Student: What chemical problem does this site on the biliverdin-producing heme oxygenase of Virgisporangium aliadipatigenens pose?

Tutor: Its mostly helical surface mixes many positive side chains with a few acidic ones, greasy patches and exposed backbone, so a binder must reconcile charge, shape and hydrogen bonding. All structures and binding effects here are computed predictions rather than laboratory measurements.

Student: The target sequence is MTGDGTVAGDPVPAFSAILREQTRSEHRHAETTPYADALARGQVDRAGFAMLVRQHHAIYEALESASDALRDDAVAGPFVIDELRRLPALVVDLHAAHGADWATLPVLPATAEYVAAIEATVEAPHRFIAHHYVRYLGDLSGGQIVMRMLERAGLGGAASFYVFDGIPHKPHFKARYRGLLDEAPLSDAQRAEVIGEARAAFRHNSAVFHDLGGFIPQAA

The starting minibinder, our first parent sequence, is SDEDDIEFIAELFGHPDLISSLSGETLVKILRNVFKFSDDQIEKLIKYVEDEDLKEEMLDYLREN

Computed backbone of the complex, before any changes:
Amino acid sequence: MTGDGTVAGDPVPAFSAILREQTRSEHRHAETTPYADALARGQVDRAGFAMLVRQHHAIYEALESASDALRDDAVAGPFVIDELRRLPALVVDLHAAHGADWATLPVLPATAEYVAAIEATVEAPHRFIAHHYVRYLGDLSGGQIVMRMLERAGLGGAASFYVFDGIPHKPHFKARYRGLLDEAPLSDAQRAEVIGEARAAFRHNSAVFHDLGGFIPQAA
Amino acid sequence: SDEDDIEFIAELFGHPDLISSLSGETLVKILRNVFKFSDDQIEKLIKYVEDEDLKEEMLDYLREN
């Protein structure tokens, strides 16, 4: 059968598989940062978590603004999926983690660089796909166990942006998303650029986690 | 409860698309340090992992740490 747009015995691997494989090492690099390690050890307090959510808000604000600009684009538009939008949940989380004046929490230097990279994709719609993939699929996938651990730490009310309750069957959604990647009308040069941009997006993410290192709680 | 968390995690581990973005080391650290599961409980949870490479990575870390 070839109903999914692939042919049995096709010698060319699916683009979604290539993208995942060629970004694996950059994806895992964030785990080696002090902040990510502290999270995995349960060393998180409300103030430090509010800073993480603040950075995600700035990043998603840029990504969802670019989504609005690119909604009708032939290449990027199919990736503009309203059920993925995170800004409303992030505002709820910031109120729960910090309070009404959450906008005074700083956007860290690495976050500003990541935001600038996302904003630039309005002029390069295929590169938008890379940032969309890295941010949304990363939080949708990795966020499931992170959300549960934050609930155990008493921070579940401030972590709703990981829930994605508009997507009731997340593995089926990820399969559909791989289909979008595989069917995207990209030249070979554009596919290489998407891979490079996704590797850069993971490096931006790691740099944000590095900046967050200053907000790890100290042992008494 | 620990039982509710174990049930949730066991089901999650059956969906490799939802956990393969994390290393086996990170997963074991979370289970041990945040959920406070014993090494026996962690080993039982690892059996639910439907990604064989990730399962071996987790077992290797658990055995050596």

The first step mutates binder phenylalanine 37 to glutamine, in a loop that grazes target Arg152. What happens?

Tutor: It is computed to be unfavorable. Gln37 makes no lasting contact, and binder contacts shift elsewhere, with His15 leaving target Pro171. The ring may support the binder's own shape.

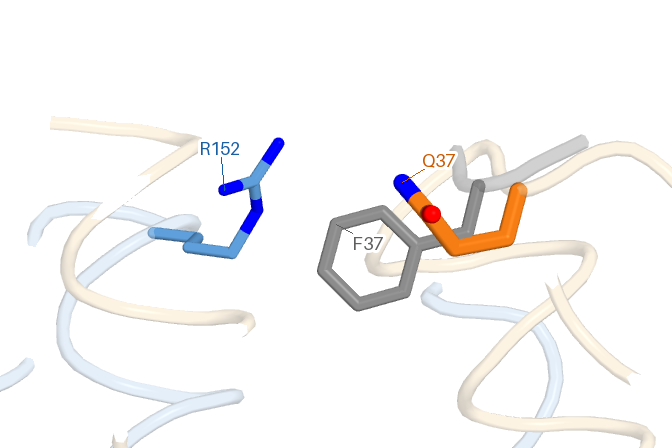
Phenylalanine 37 to glutamine near target Arg152, with the old side chain gray, the new one orange and target residues blue. Only one of the repeated predictions is pictured each time, with dashes for its possible hydrogen bonds; a bond that most other predictions lack is treated as absent in the text.

Student: And leucine 18 to phenylalanine? This loop residue rests against target Lys170 and Pro171.

Tutor: That is expected to hurt badly. Phe18 finds no stable partner, and binder Asp17 loses target Lys174 and Arg178. The ring probably fits poorly and displaces the loop.

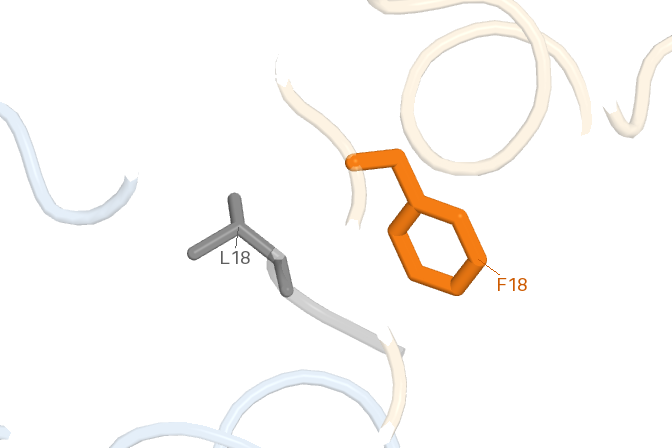
Leucine 18 to phenylalanine, with the old binder laid onto the new pose and no target residue near enough to draw.

Student: What about lysine 29 to arginine, in helix 2? The lysine forms a salt bridge with target Asp37, near the similarly charged Arg41.

Tutor: The score is essentially unchanged, so lysine stays. Arg29 adds packing against target Ala40 but keeps both the attraction and the repulsion, which may explain the tie.

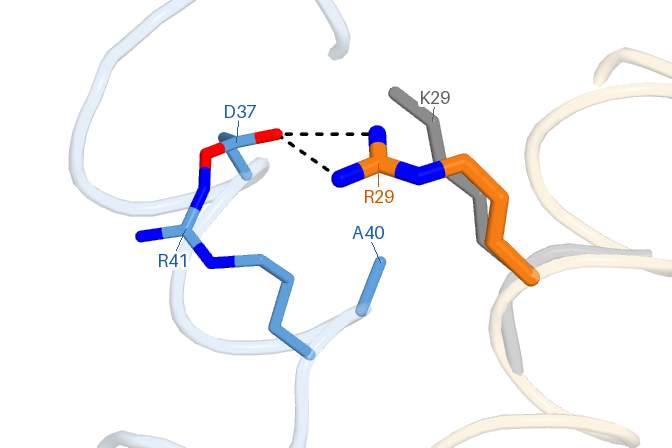
Lysine 29 to arginine beside target Asp37, Ala40 and Arg41.

Student: Phenylalanine 13, in helix 1, only brushes target Ile145. Suppose we change phenylalanine 13 to isoleucine?

Tutor: The mutant is inferior by the score. Ile13 has no persistent target contact, and binder Ile9 replaces Leu27 against Ile145, suggesting that the binder repacks.

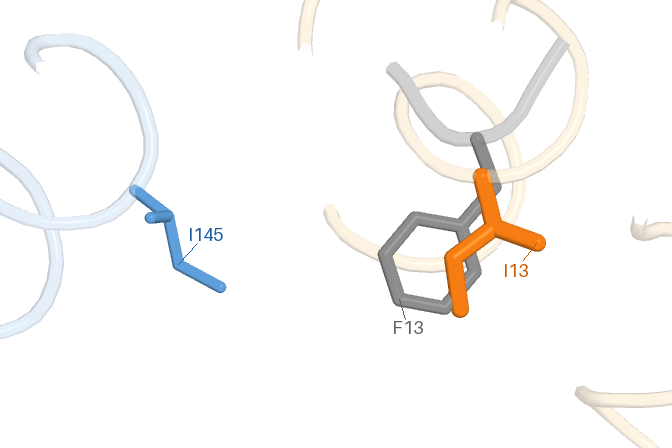
Phenylalanine 13 to isoleucine near target Ile145.

Student: Next is phenylalanine 35 to tyrosine. The ring lies against target Arg148, Met149 and Arg152, and its backbone hydrogen-bonds to Arg152.

Tutor: This is computed to be strongly unfavorable. Tyr35 keeps the arginine packing but loses Met149 and the hydrogen bond, while binder Asp2 loses its salt bridge to Arg152. The hydroxyl likely suits this partly greasy spot poorly.

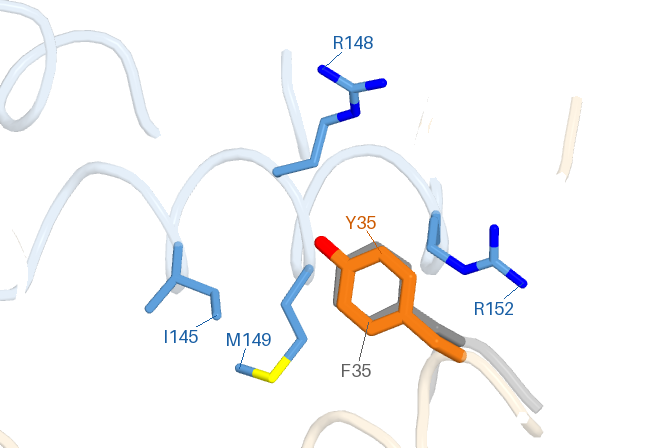
Phenylalanine 35 to tyrosine among target Ile145, Arg148, Met149 and Arg152.

Student: How about aspartate 4 to tryptophan, where the backbone hydrogen-bonds to target Arg148?

Tutor: It is expected to hurt. Trp4 only skims Arg148, without that bond. Losing negative charge near an arginine may also contribute.

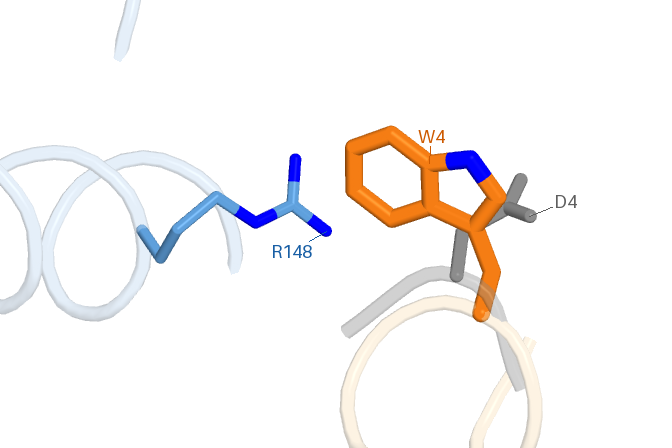
Aspartate 4 to tryptophan beside target Arg148.

Student: Its neighbor forms salt bridges with target Arg148 and Arg152. What does aspartate 5 to isoleucine do?

Tutor: By the score it is far inferior. The binder cannot be placed with confidence, so new contacts are unknown. Presumably the arginines need a charged partner.

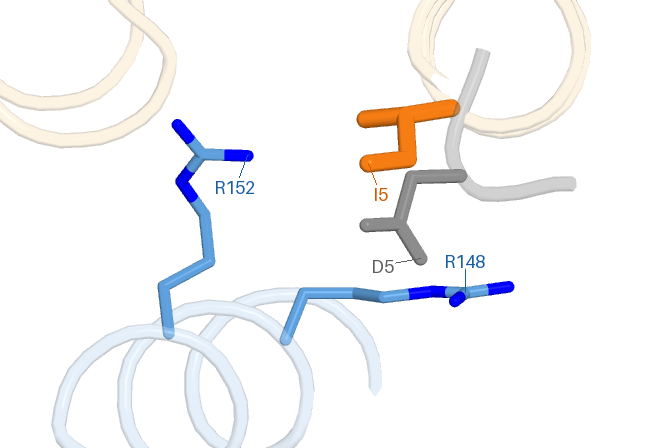
Aspartate 5 to isoleucine with target Arg148 and Arg152.

Student: And valine 34 to serine? The valine sits against target Met149.

Tutor: This mutation is computed to be favorable and enters the parent sequence. Ser34 keeps Met149 and hydrogen-bonds to the backbone of target Ala40 and Gly42, so a small hydroxyl seems to satisfy polar groups that valine cannot. Binder Ser21 and Leu22 also gain contacts, with target His27 and Gly142 respectively.

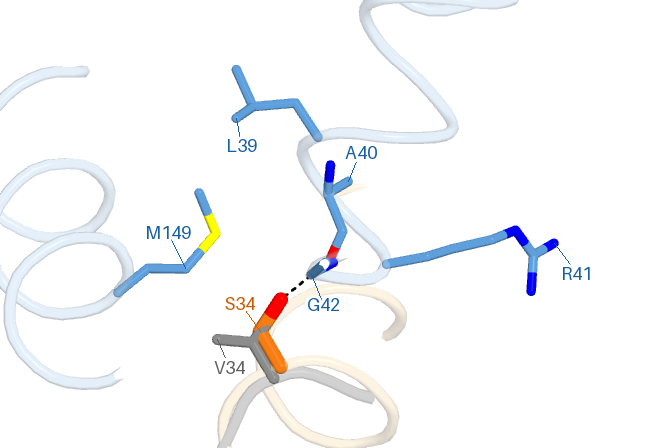
Valine 34 to serine near target Ala40, Gly42 and Met149.

Student: On that parent, what about aspartate 5 to glutamine, again at the salt bridges to target Arg148 and Arg152?

Tutor: It is expected to hurt greatly. Gln5 hardly reaches either arginine, and binder Asp4 loses its bond to Arg148. Polarity apparently cannot replace charge.

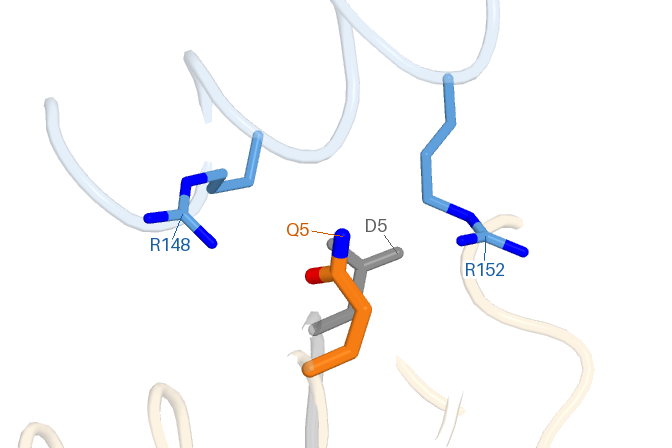
Aspartate 5 to glutamine with target Arg148 and Arg152.

Student: Now take serine 21 to glutamate. This loop serine nestles against target Ser141 and hydrogen-bonds to His27 and the Gly142 backbone.

Tutor: The result is inferior by the score. Glu21 touches His27 and forms a salt bridge with target Lys174, but the serine's bonds vanish, as does binder Ile19's backbone pairing with Ser141. Glutamate is probably too large to tuck in.

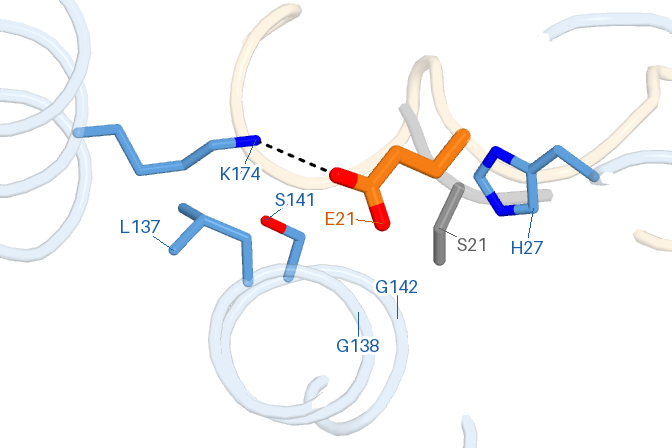
Serine 21 to glutamate near target His27, Ser141, Gly142 and Lys174.

Student: What if we change phenylalanine 13 to tyrosine, at that light contact with target Ile145?

Tutor: The computed effect is very unfavorable. Tyr13 still just grazes Ile145, so its own contacts don't explain this. Binder Leu18, Ile19 and Ser21 lose contacts, hinting that position 13, as with isoleucine, influences how the binder packs.

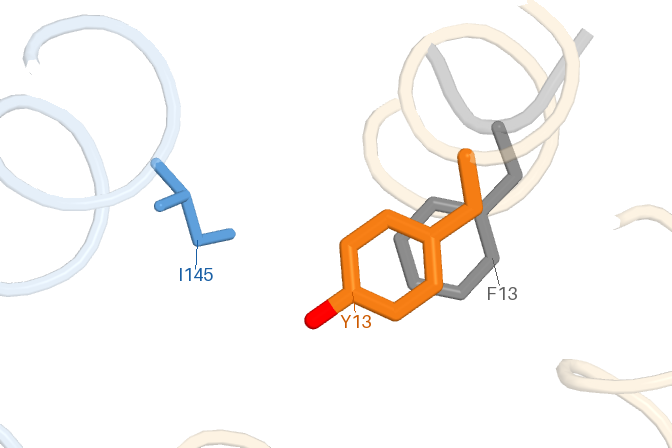
Phenylalanine 13 to tyrosine near target Ile145.

Student: And aspartate 5 to glycine, removing the side chain that pairs with target Arg148 and Arg152?

Tutor: That is far inferior by the score, and no reliable binding arrangement emerges. Greasy, polar and minimal replacements all point to the missing charge as the likely cause.

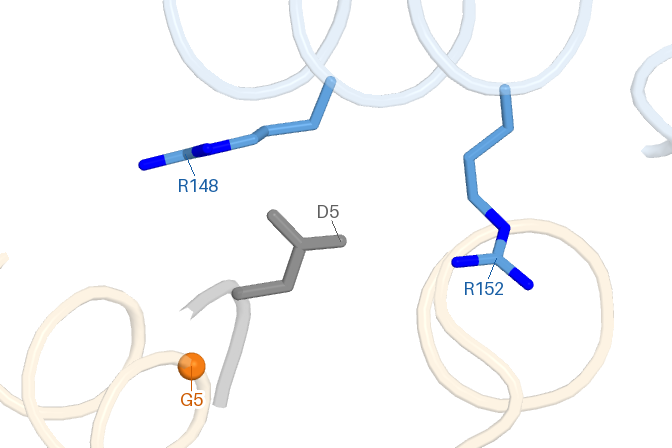
Aspartate 5 to glycine with target Arg148 and Arg152.

Student: How does asparagine 33 to histidine fare? The asparagine leans on target Arg41.

Tutor: It is expected to help, and joins Ser34 in the parent sequence. His33 keeps the packing and adds a hydrogen bond to Arg41, plausibly because its ring offers both a flat face and an accepting nitrogen. Binder Ser21 also gains backbone pairing with target Ser141.

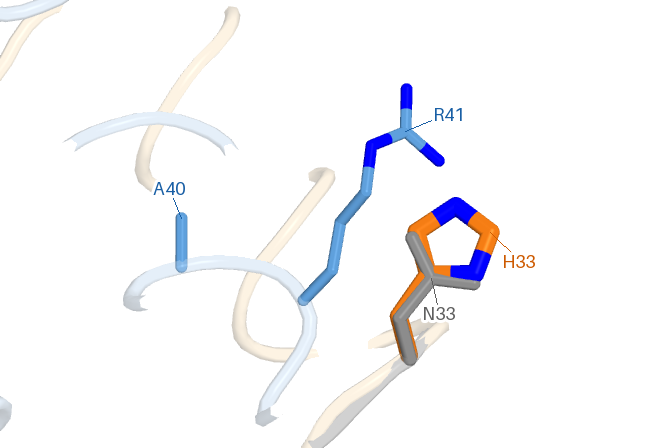
Asparagine 33 to histidine beside target Ala40 and Arg41.

Student: Consider phenylalanine 8 to leucine. The ring lies against target Gln144 and Arg148.

Tutor: The change is computed to be unfavorable. Leu8 keeps only Arg148, and binder Asp4, Ser20 and Ser21 lose backbone hydrogen bonds. Leucine may be too small to span this surface.

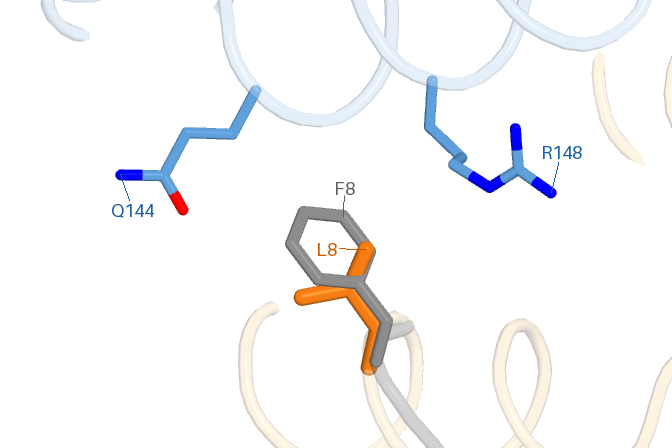
Phenylalanine 8 to leucine beside target Gln144 and Arg148.

Student: And serine 21 to threonine? The serine now bonds to target His27 and the backbone of Gly138, Ser141 and Gly142.

Tutor: This is expected to hurt. Thr21 merely touches His27, and binder Ile19 and Ser20 lose their pairing with Ser141. Even an extra methyl seems to crowd this niche.

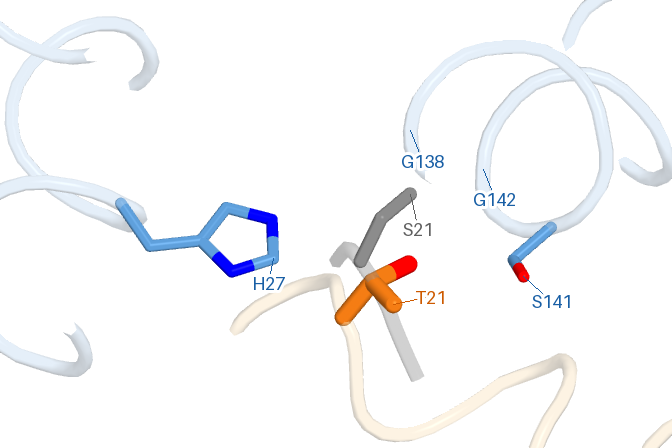
Serine 21 to threonine among target His27, Gly138, Ser141 and Gly142.

Student: What about phenylalanine 8 to valine, again facing target Gln144 and Arg148?

Tutor: It is inferior by the score. Like leucine, Val8 keeps Arg148 but misses Gln144, and binder Asp4 loses its hydrogen bond. The broad ring appears to matter.

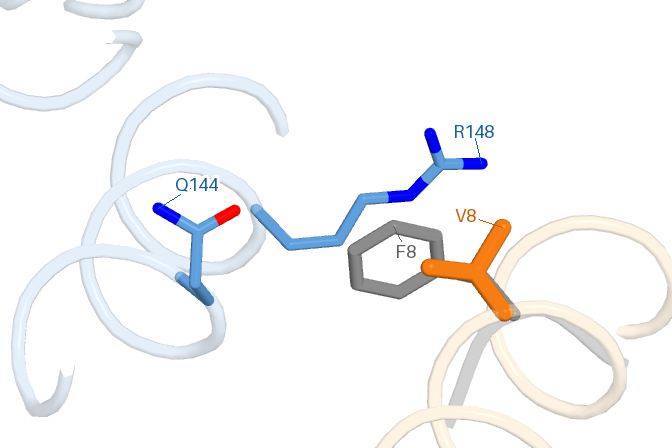
Phenylalanine 8 to valine beside target Gln144 and Arg148.

Student: And leucine 18 to glutamate, where leucine rests on target Lys170 and Pro171?

Tutor: A large unfavorable effect is computed. Glu18 gains a salt bridge to Lys170 and a hydrogen bond to target Gln144, but the packing disappears. Binder Asp17 loses target Arg178, and Ser20 and Ser21 lose backbone pairing with target Ser141. As with phenylalanine, the loop seems to need leucine's fit.

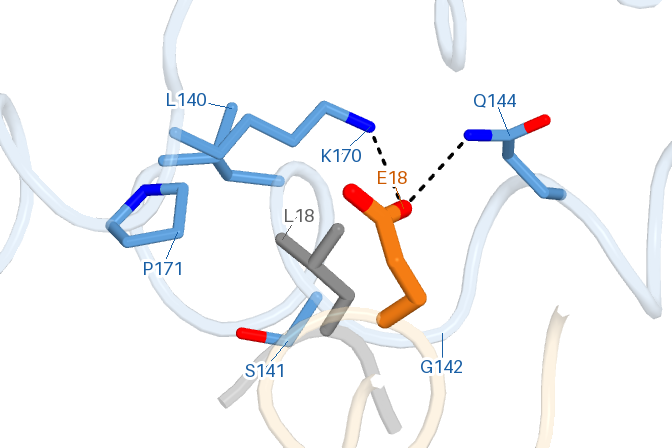
Leucine 18 to glutamate near target Gln144, Lys170 and Pro171.

Student: Which design is best overall?

Tutor: The one carrying valine 34 to serine and asparagine 33 to histidine. It is far superior to the start by the score, with a confidently predicted interface. Its sequence is SDEDDIEFIAELFGHPDLISSLSGETLVKILRHSFKFSDDQIEKLIKYVEDEDLKEEMLDYLREN

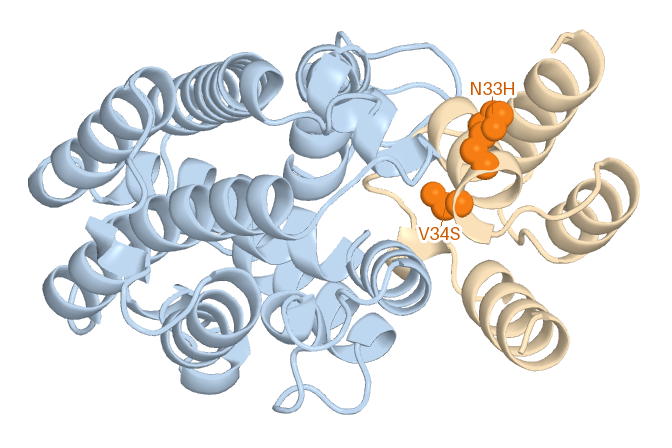
The final complex, with the target pale blue, the binder pale orange and side chains that differ from the start as orange spheres.

Student: So what does this target want from a binder?

Tutor: The predictions favor a negative charge at binder position 5, facing target Arg148 and Arg152, with Asp4 alongside and phenylalanines at 8 and 35 covering that region. In the binder's loop, they favor Leu18 against target Lys170 and Pro171, and a small serine at 21 against the target backbone around Ser141. In helix 2, they favor His33 bonding to target Arg41 and Ser34 bonding to the backbone of target Ala40 and Gly42, while lysine or arginine serves at 29.

They argue against neutralizing Asp5, shrinking Phe8, enlarging Ser21, adding a hydroxyl to Phe35, or trading Leu18's fit for a salt bridge. They also favor keeping binder Phe13 and Phe37, even though those rings scarcely meet the target.